The starting design is an 87-residue minibinder that lays its β-strands across a mostly helical patch of endoribonuclease L-PSP from Pseudomonadota. Every structure and binding outcome here is a computer prediction, with nothing measured in the lab.

Target: MSIKRFNSNSRLSGAVTFGELVFLSGQVPGDSRDAAGQTAEVLAKIDGLLAEAGSDKDHLLSATIYLSDIGRDFAAMNEVWSQWLSPDMAPTRTTLQAQLARPEVLVEITVIATRR

Starting binder: GSSRARSRYTTLPVGGYTFSALLFRADGRMRLAAAPYDRRTRRFGPRTITIDLFPARRDTDANVRRFERIARTRSFRRELIRRADAQ

In silico complex, binder last:
């Protein structure tokens, strides 16, 4: 099996494939200042990276969701997450609070998937 | 008939970008998150763009069709490019 890397720089790859497995780096948001918008921004990047790696959100195995303030932002994140998923296609999921790279970053998500 | 509305993933080729886009509902409105993929460099830009579109009580198939009409307009396409270029 060969390793393929997508959307790489000197420090990380956005996505890596090995055999049937697809690994994404944690994705961080863009312009939005609220948790719902930031979740959608992260998920839009995840959709793009999965597609580039030959996968999609219906082939997710596992997701880890980091929130800077889980008490404040869980419901808004979860509303967008639930809209994003196809029926009956939810991956395993862990959601936890963590100090993220900058104070304006409310949401970071990483996923593991299988190829289509 | 009617179907339960959900967020939609799509790609929007505009200018030198292909946007990885997610249409979603939050805060009583339909909104778009769009991650610019630069086709020349084959990389996503540093910032994903969020645009508020229109008020909506529910995320419905009619709202998706309304977005599709907006997405075909010249003004919307120019705004996406402007926001992506401003990174």
């Amino acid at each position: 099996m060969s390793i393929k890397r997508f959307n790489s720089n000197s420090r990380l790859s956005g996505a890596v494939t090995f055999g049937e497995l697809v690994f994404l780096s944690g994705q961080v948001p863009g312009d939005s200042r609220d948790a719902a918008g930031q979740t959608a921004e992260v998920l839009a990047k995840i959709d793009g990276l999965l597609a580039e790696a030959g996968s999609d959100k219906d082939h997710l195995l596992s997701a880890t969701i980091y929130l800077s303030d889980i008490g404040r932002d869980f419901a808004a994140m979860n509303e967008v997450w639930s809209q994003w998923l196809s029926p009956d296609m939810a991956p395993t999921r862990t959601t936890l609070q963590a100090q993220l790279a900058r104070p304006e970053v409310l949401v970071e998500i990483t996923v593991i998937a299988t190829r289509r | 008939g009617s179907s339960r509305a959900r967020s939609r993933y799509t790609t929007l080729p505009v200018g030198g970008y292909t946007f990885s886009a997610l249409l979603f509902r939050a805060d009583g409105r339909m909104r778009l998150a769009a991650a610019p993929y630069d086709r020349r460099t084959r990389r996503f830009g540093p910032r994903t763009i969020t645009i508020d579109l229109f008020p909506a009580r529910r995320d419905t198939d009619a709202n998706v069709r309304r977005f599709e009409r907006i997405a075909r307009t010249r003004s919307f396409r120019r705004e996406l490019i402007r926001r992506a270029d401003a990174q």

On the binder's second strand, L22 rests against target A40, L43, A44 and W84, while F24 covers target G37, A40 and V80. The third strand brings A33 and A35 against the target helix bearing E41 and K45, and F44 on the fourth meets target G48 and L49. Around them, binder R31 forms a salt bridge with target D34, binder R47 and R83 pair with target D31, and binder T50 hydrogen-bonds to target E41.

## Trial 1: Positions 26 and 42

What does A26→T + R42→M do to the binder? Computed binding stays about the same. Threonine, on the second strand, sits more fully against target A36 than alanine does, while methionine, like the arginine before it, only grazes target N7 and E52. The starting design remains the current lead.

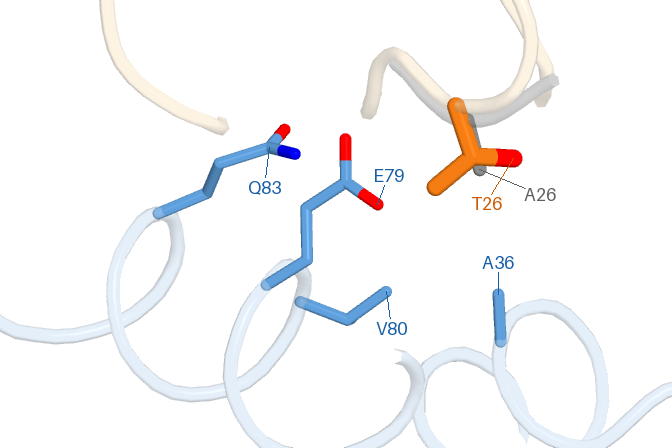
A26→T beside target A36, E79, V80 and Q83, with the old side chain gray, the new one orange and target residues blue. Each close-up shows one of several predicted models, with close polar atoms joined by dashes; only those that persist from model to model count as bonds in the text.

## Trial 2: Positions 26 and 83

How does A26→L + R83→T fare? Predicted affinity falls. Leucine reaches target A36 and E79, but threonine on the binder's second helix gives up the salt bridge to target D31. Binder R31 also loses target D34, and binder F24 slips off target G37. The lost charge pairs may explain the decline, though neither mutation is tested alone.

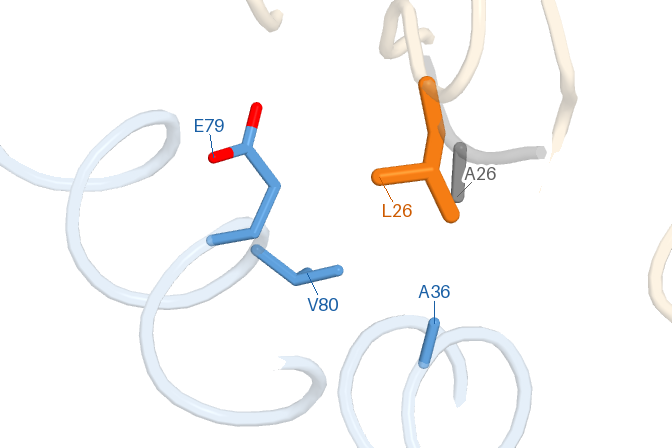
A26→L with target A36, E79 and V80.

## Trial 3: Positions 31 and 44

What happens with R31→L + F44→Y? The modelled interaction gets much weaker. Leucine cannot replace the arginine's salt bridge to target D34. Tyrosine keeps the phenylalanine's contacts, adding packing against target N7 and a hydrogen bond to the backbone of target G48. The missing charge is a plausible cost, but the tyrosine could be one too.

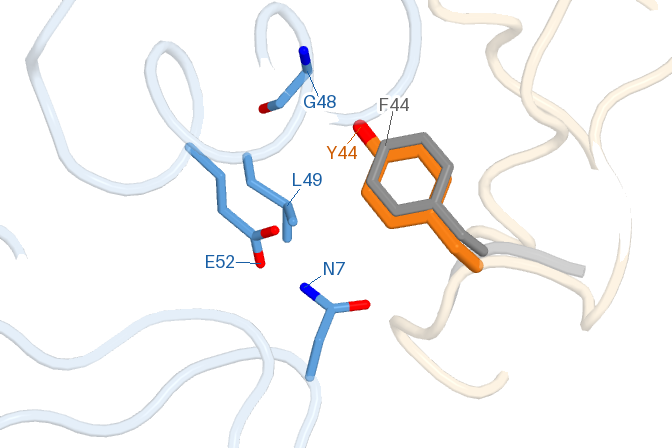
F44→Y among target N7, G48, L49 and E52.

## Trial 4: Position 31

And R31→Y by itself? Computed binding goes down. The salt bridge from the third strand to target D34 disappears again, and tyrosine finds no lasting partner. Both uncharged replacements point to a preference for a positive side chain opposite this aspartate.

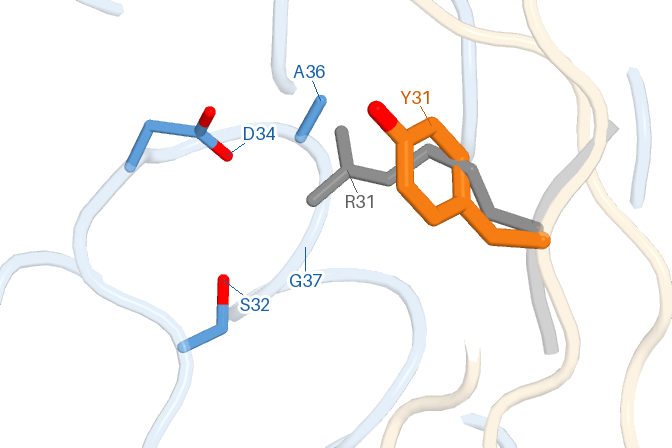
R31→Y near target S32, D34, A36 and G37.

## Trial 5: Position 35

What comes of A35→L? Predicted affinity falls sharply. Leucine touches target K45 just as alanine does, but hydrogen bonds vanish elsewhere: binder R43 to target S8, binder F44 to target N7, and binder T48 to target D31. A bulkier side chain on the third strand probably keeps the neighboring binder segments from settling against the target.

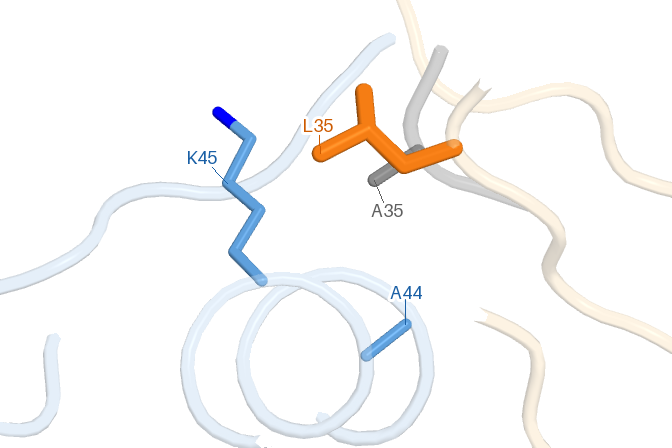
A35→L next to target A44 and K45.

## Trial 6: Position 43

How does the design respond to R43→N? The modelled interaction holds about level. This fourth-strand residue exchanges a hydrogen bond to the backbone of target S8 for packing against target N7, and binder Y37 comes to rest on target E52. The trade seems roughly even, and the mutation is not kept.

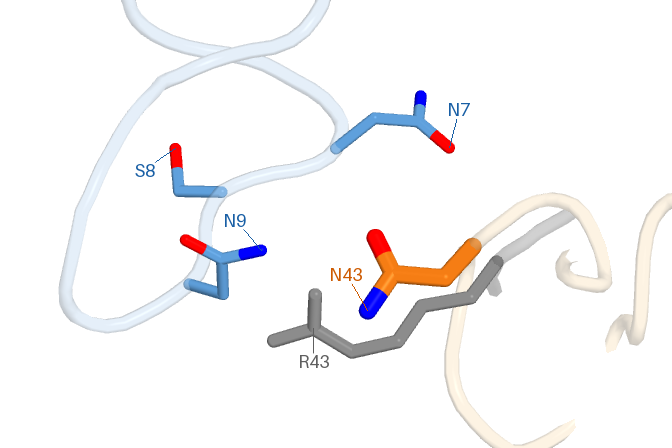
R43→N alongside target N7, S8 and N9.

## Trial 7: Positions 27 and 42

What about D27→K + R42→Y? Computed binding goes down steeply. Binder D27 sits in a loop near the like-charged target D34, so lysine might be expected to relieve a repulsion, yet it only brushes target E79. Tyrosine loses the arginine's faint contact with target N7 and E52. The whole binder shifts and its hydrogen bonds to target N7 and S8 break, a disturbance that either mutation could cause.

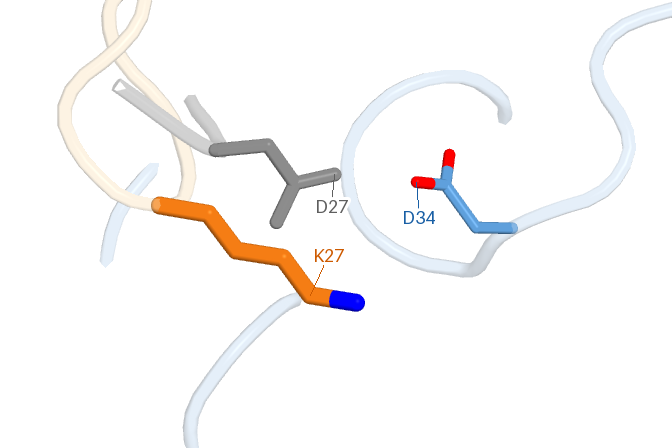
D27→K with target D34.

## Trial 8: Position 49

What does I49→F do? Predicted affinity rises, and this variant becomes the current lead. On the fifth strand, isoleucine only skims target E41, and phenylalanine skims both D31 and E41. Neighboring binder T50 gains a hydrogen bond from its backbone to target E41, while binder R47 loses its salt bridge to target D31. The ring may help seat the strand, since its own contacts explain little.

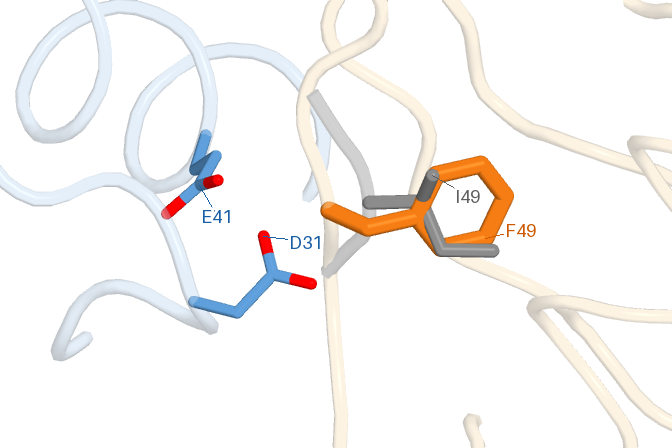
I49→F near target D31 and E41.

## Trial 9: Positions 9 and 44

With F49 in place, how does Y9→T + F44→H fare? The modelled interaction gets stronger, and both mutations join the current lead. Histidine keeps a ring against target G48 and L49, packs against target N7 in place of a backbone hydrogen bond, and hydrogen-bonds to target E52. On the first strand, threonine largely gives up the tyrosine's contact with target D47.

Elsewhere, binder F24 gains target A36 and binder A35 gains target A44, while binder S20 and Y37 lose their hydrogen bonds to the target. A compact polar ring plausibly suits a nonpolar patch bordered by glutamate, but its share of the gain cannot be separated from the threonine's.

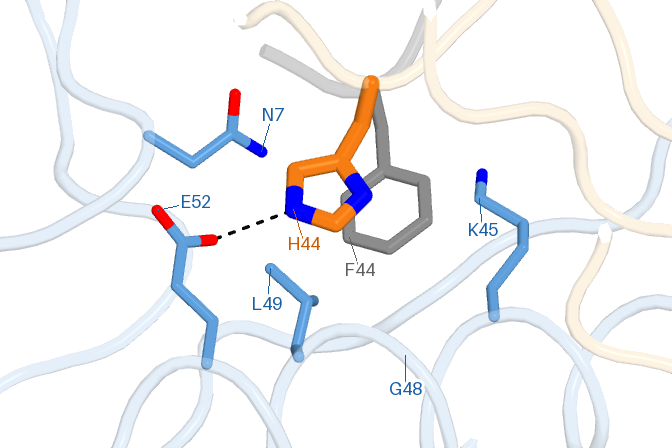
F44→H among target N7, K45, G48, L49 and E52.

## Trial 10: Position 75

What is the effect of S75→R? Predicted affinity hardly moves. Neither side chain at this site on the binder's second helix holds a contact with the target, so the added charge has no evident partner there.

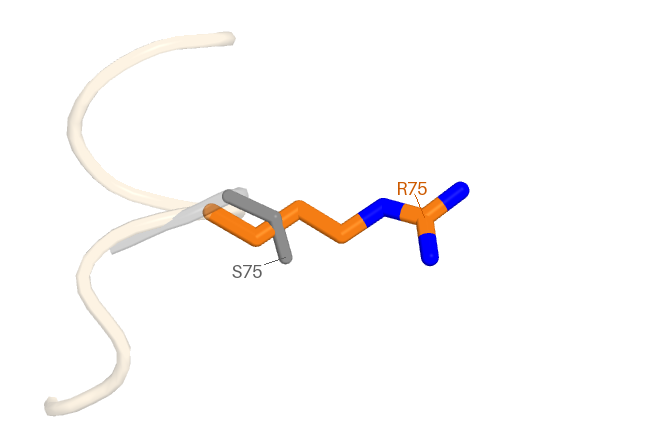
S75→R, with no target residue near enough to draw.

## Trial 11: Positions 5 and 75

And A5→S + S75→R together? Computed binding is again about unchanged. Binder position 5 lies in a loop and, like position 75, has no stable contact with the target before or after. Neither mutation is carried forward.

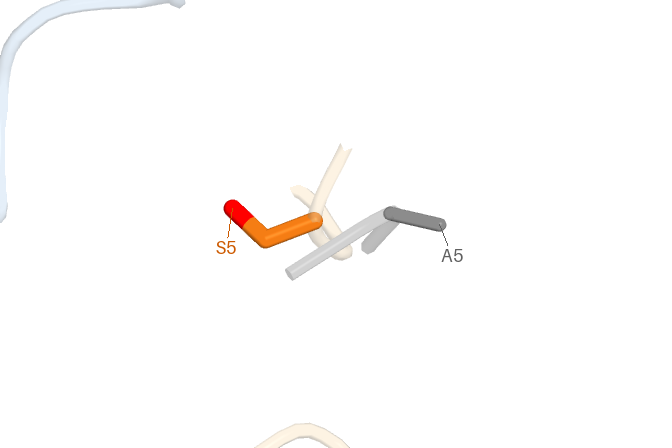
A5→S, with no target residue within drawing range.

## Trial 12: Positions 20 and 22

What follows from S20→F + L22→R? The modelled interaction becomes far weaker. Phenylalanine settles on target G48, which serine only grazes. Arginine abandons the leucine's contacts with target A40 and L43, lying instead against Q83 and W84 and hydrogen-bonding to the Q83 backbone. Further along the second strand, binder F24 loses target V80 and binder R25 loses its bond to target Q83. A charge in this hydrophobic patch is a likely problem, although added bulk at position 20 may contribute.

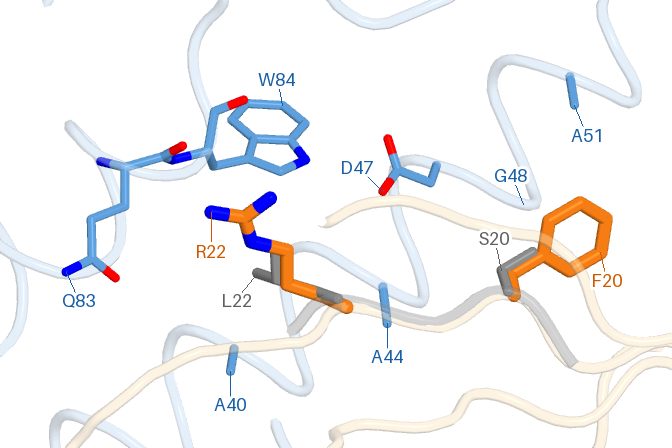
S20→F + L22→R with target residues including A40, A44, G48, Q83 and W84.

## Trial 13: Positions 5 and 26

Where does A5→S + A26→S take the design? Predicted affinity stays roughly where it is. Binder position 5 still has no steady partner, and serine at 26 adds only glancing contacts with target D34 and E79 to the existing one with A36. The current lead stands.

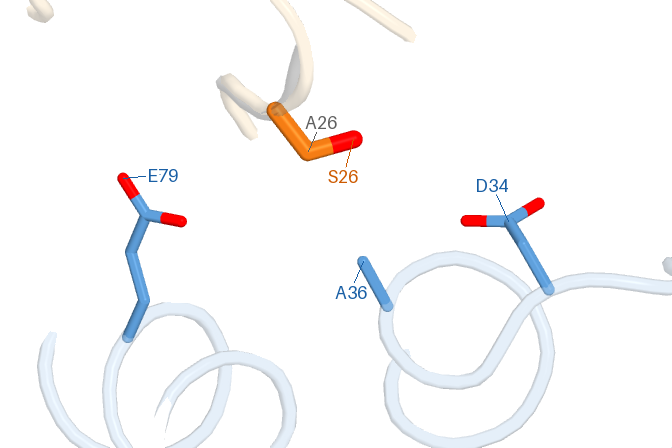
A26→S beside target D34, A36 and E79.

## Trial 14: Positions 5 and 77

How about A5→S + R77→Q? There is no clear change in computed binding. Glutamine removes a charge from the binder's second helix, but neither mutated position engages the target in either form, which probably explains the indifference.

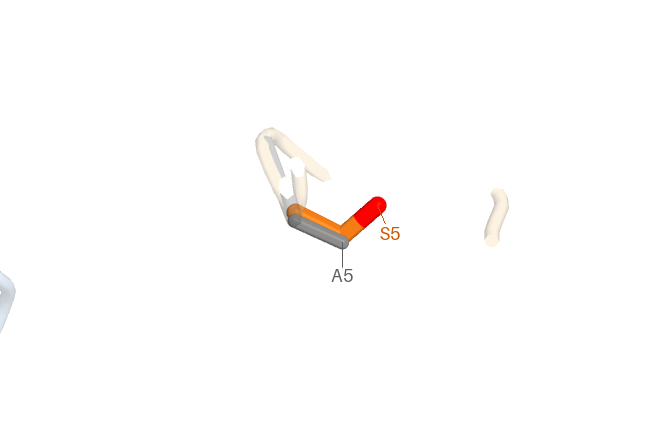
A5→S, with no target residue close enough to show.

## Trial 15: Position 24

What happens with F24→N? Predicted affinity falls a long way. In the current lead, this second-strand phenylalanine spans target A36, G37, A40 and V80, a nonpolar surface that a small amide is poorly suited to cover. The variant cannot be placed reliably on the target, so its new contacts are unknown.

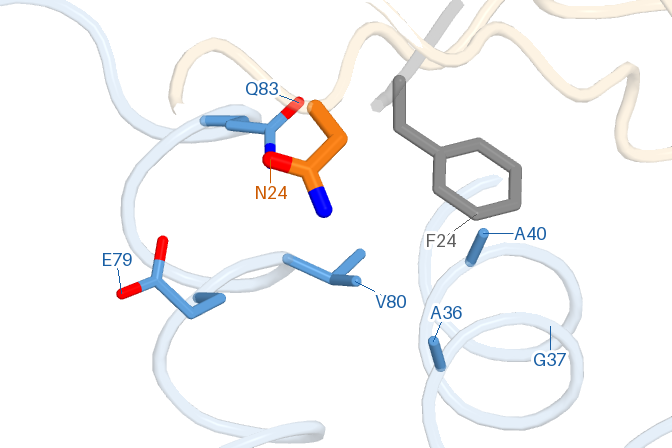
F24→N laid onto the earlier design's pose, with target A36, G37, A40, E79, V80 and Q83.

## Trial 16: Positions 25 and 50

What does R25→H + T50→R bring? Computed binding goes down by a wide margin. Histidine preserves the hydrogen bond from the binder's backbone to target Q83. Arginine at 50, however, trades the threonine's backbone and side-chain bonds to target E41 for one to target S32. Losing that hold on E41 is the most visible explanation, though the pairing leaves it unproven.

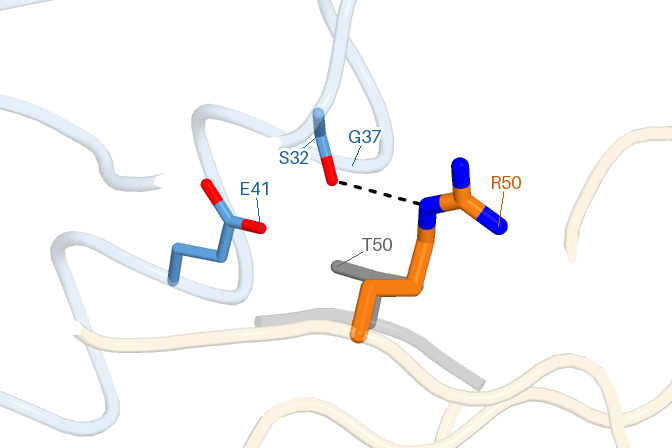
T50→R near target S32, G37 and E41.

## Trial 17: Position 24 again

How does F24→T fare? The modelled interaction weakens greatly. Threonine only skims target A40, V80 and Q83, leaving the ring's broad packing unreplaced. Binder T48 and T50 find new hydrogen bonds to target G30 and D31, while T50 loses its backbone bond to target E41. Together with the asparagine result, this suggests that position 24 needs a large hydrophobic side chain.

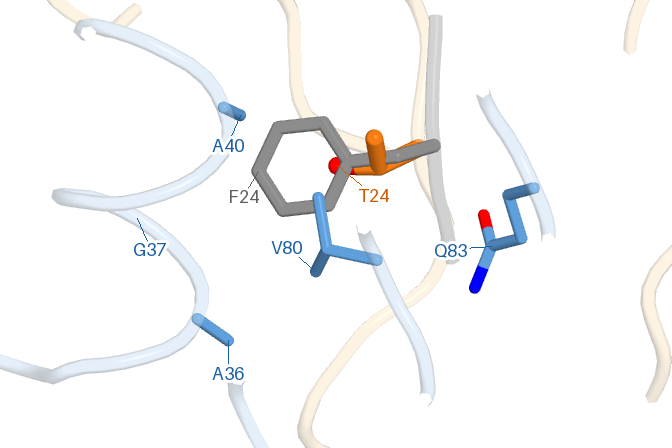
F24→T facing target A36, G37, A40, V80 and Q83.

## Trial 18: Positions 25 and 26

What comes of R25→P + A26→S? Predicted affinity is about the same, and the current lead stays. Proline, which lacks a backbone NH, loses the hydrogen bond to target Q83, and serine lightly touches target D34 and A36. Binder L22 also loses target L43. New backbone hydrogen bonds, from binder S7 to target Q83 and from binder T50 to target D31, may compensate.

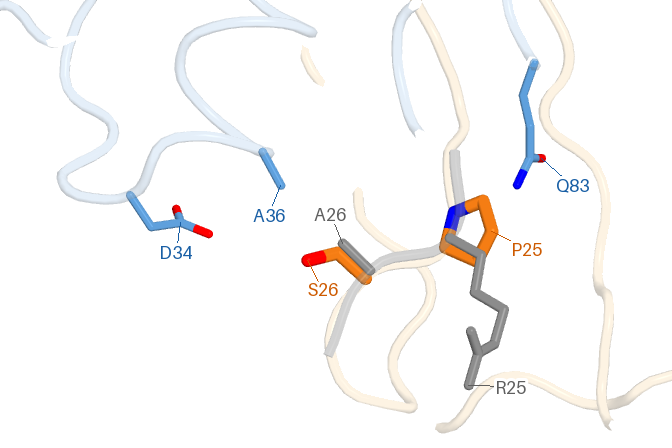
R25→P + A26→S with target D34, A36 and Q83.

## Trial 19: Position 5

What does A5→S do alone? Computed binding remains essentially level. Neither alanine nor serine in this binder loop keeps hold of the target, in agreement with the paired trials, and the mutation is left out.

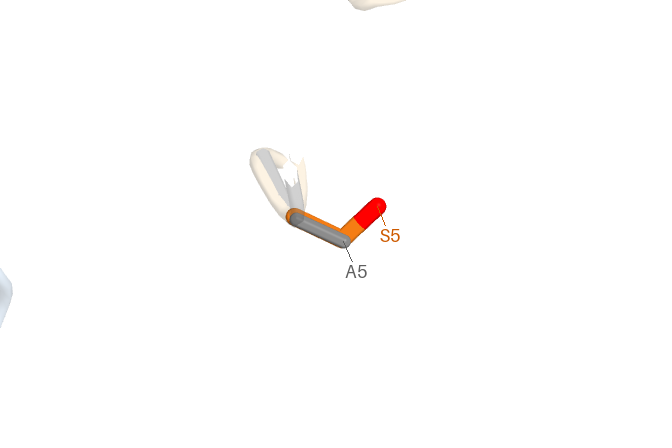
A5→S, with no target residue near enough to appear.

## What this target wants

The best design is the one from trial 9, carrying Y9→T + F44→H + I49→F. Its predicted binding is far stronger than the starting design's, and its interface is modelled with confidence.

Final binder: GSSRARSRTTTLPVGGYTFSALLFRADGRMRLAAAPYDRRTRRHGPRTFTIDLFPARRDTDANVRRFERIARTRSFRRELIRRADAQ

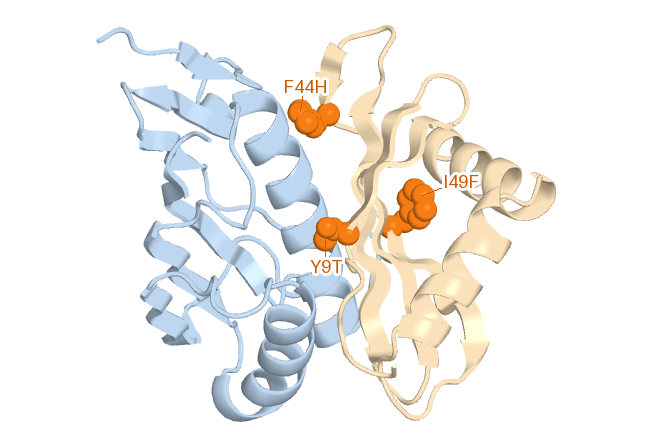
The final complex, with the target pale blue, the binder pale orange and side chains that differ from the start as orange spheres.

The predictions favor a hydrophobic center on the binder's second strand. The clearest case is F24, whose large ring covers target A36, G37, A40 and V80. Binder L22 appears to serve similarly against target A40, L43 and W84, though it is changed only in a pair. Next door, position 35 seems to need a small side chain such as alanine to fit against target A44 and K45.

Around that center, the favored design offers matched polar partners: a positive residue at 31 for target D34, threonine at 50 for target E41, and histidine at 44 for target G48, L49 and E52. Of these, only position 31 is tested alone, and the gain with histidine comes jointly with threonine at 9. Phenylalanine at 49 raises predicted affinity by itself, perhaps indirectly.

The predictions argue against small polar residues at binder position 24, bulk at 35 and loss of the charge at 31, and more tentatively against arginine at 22 or 50. The substitutions tried at 5, 75 and 77, which make no steady contact with the target, leave computed binding about where it is.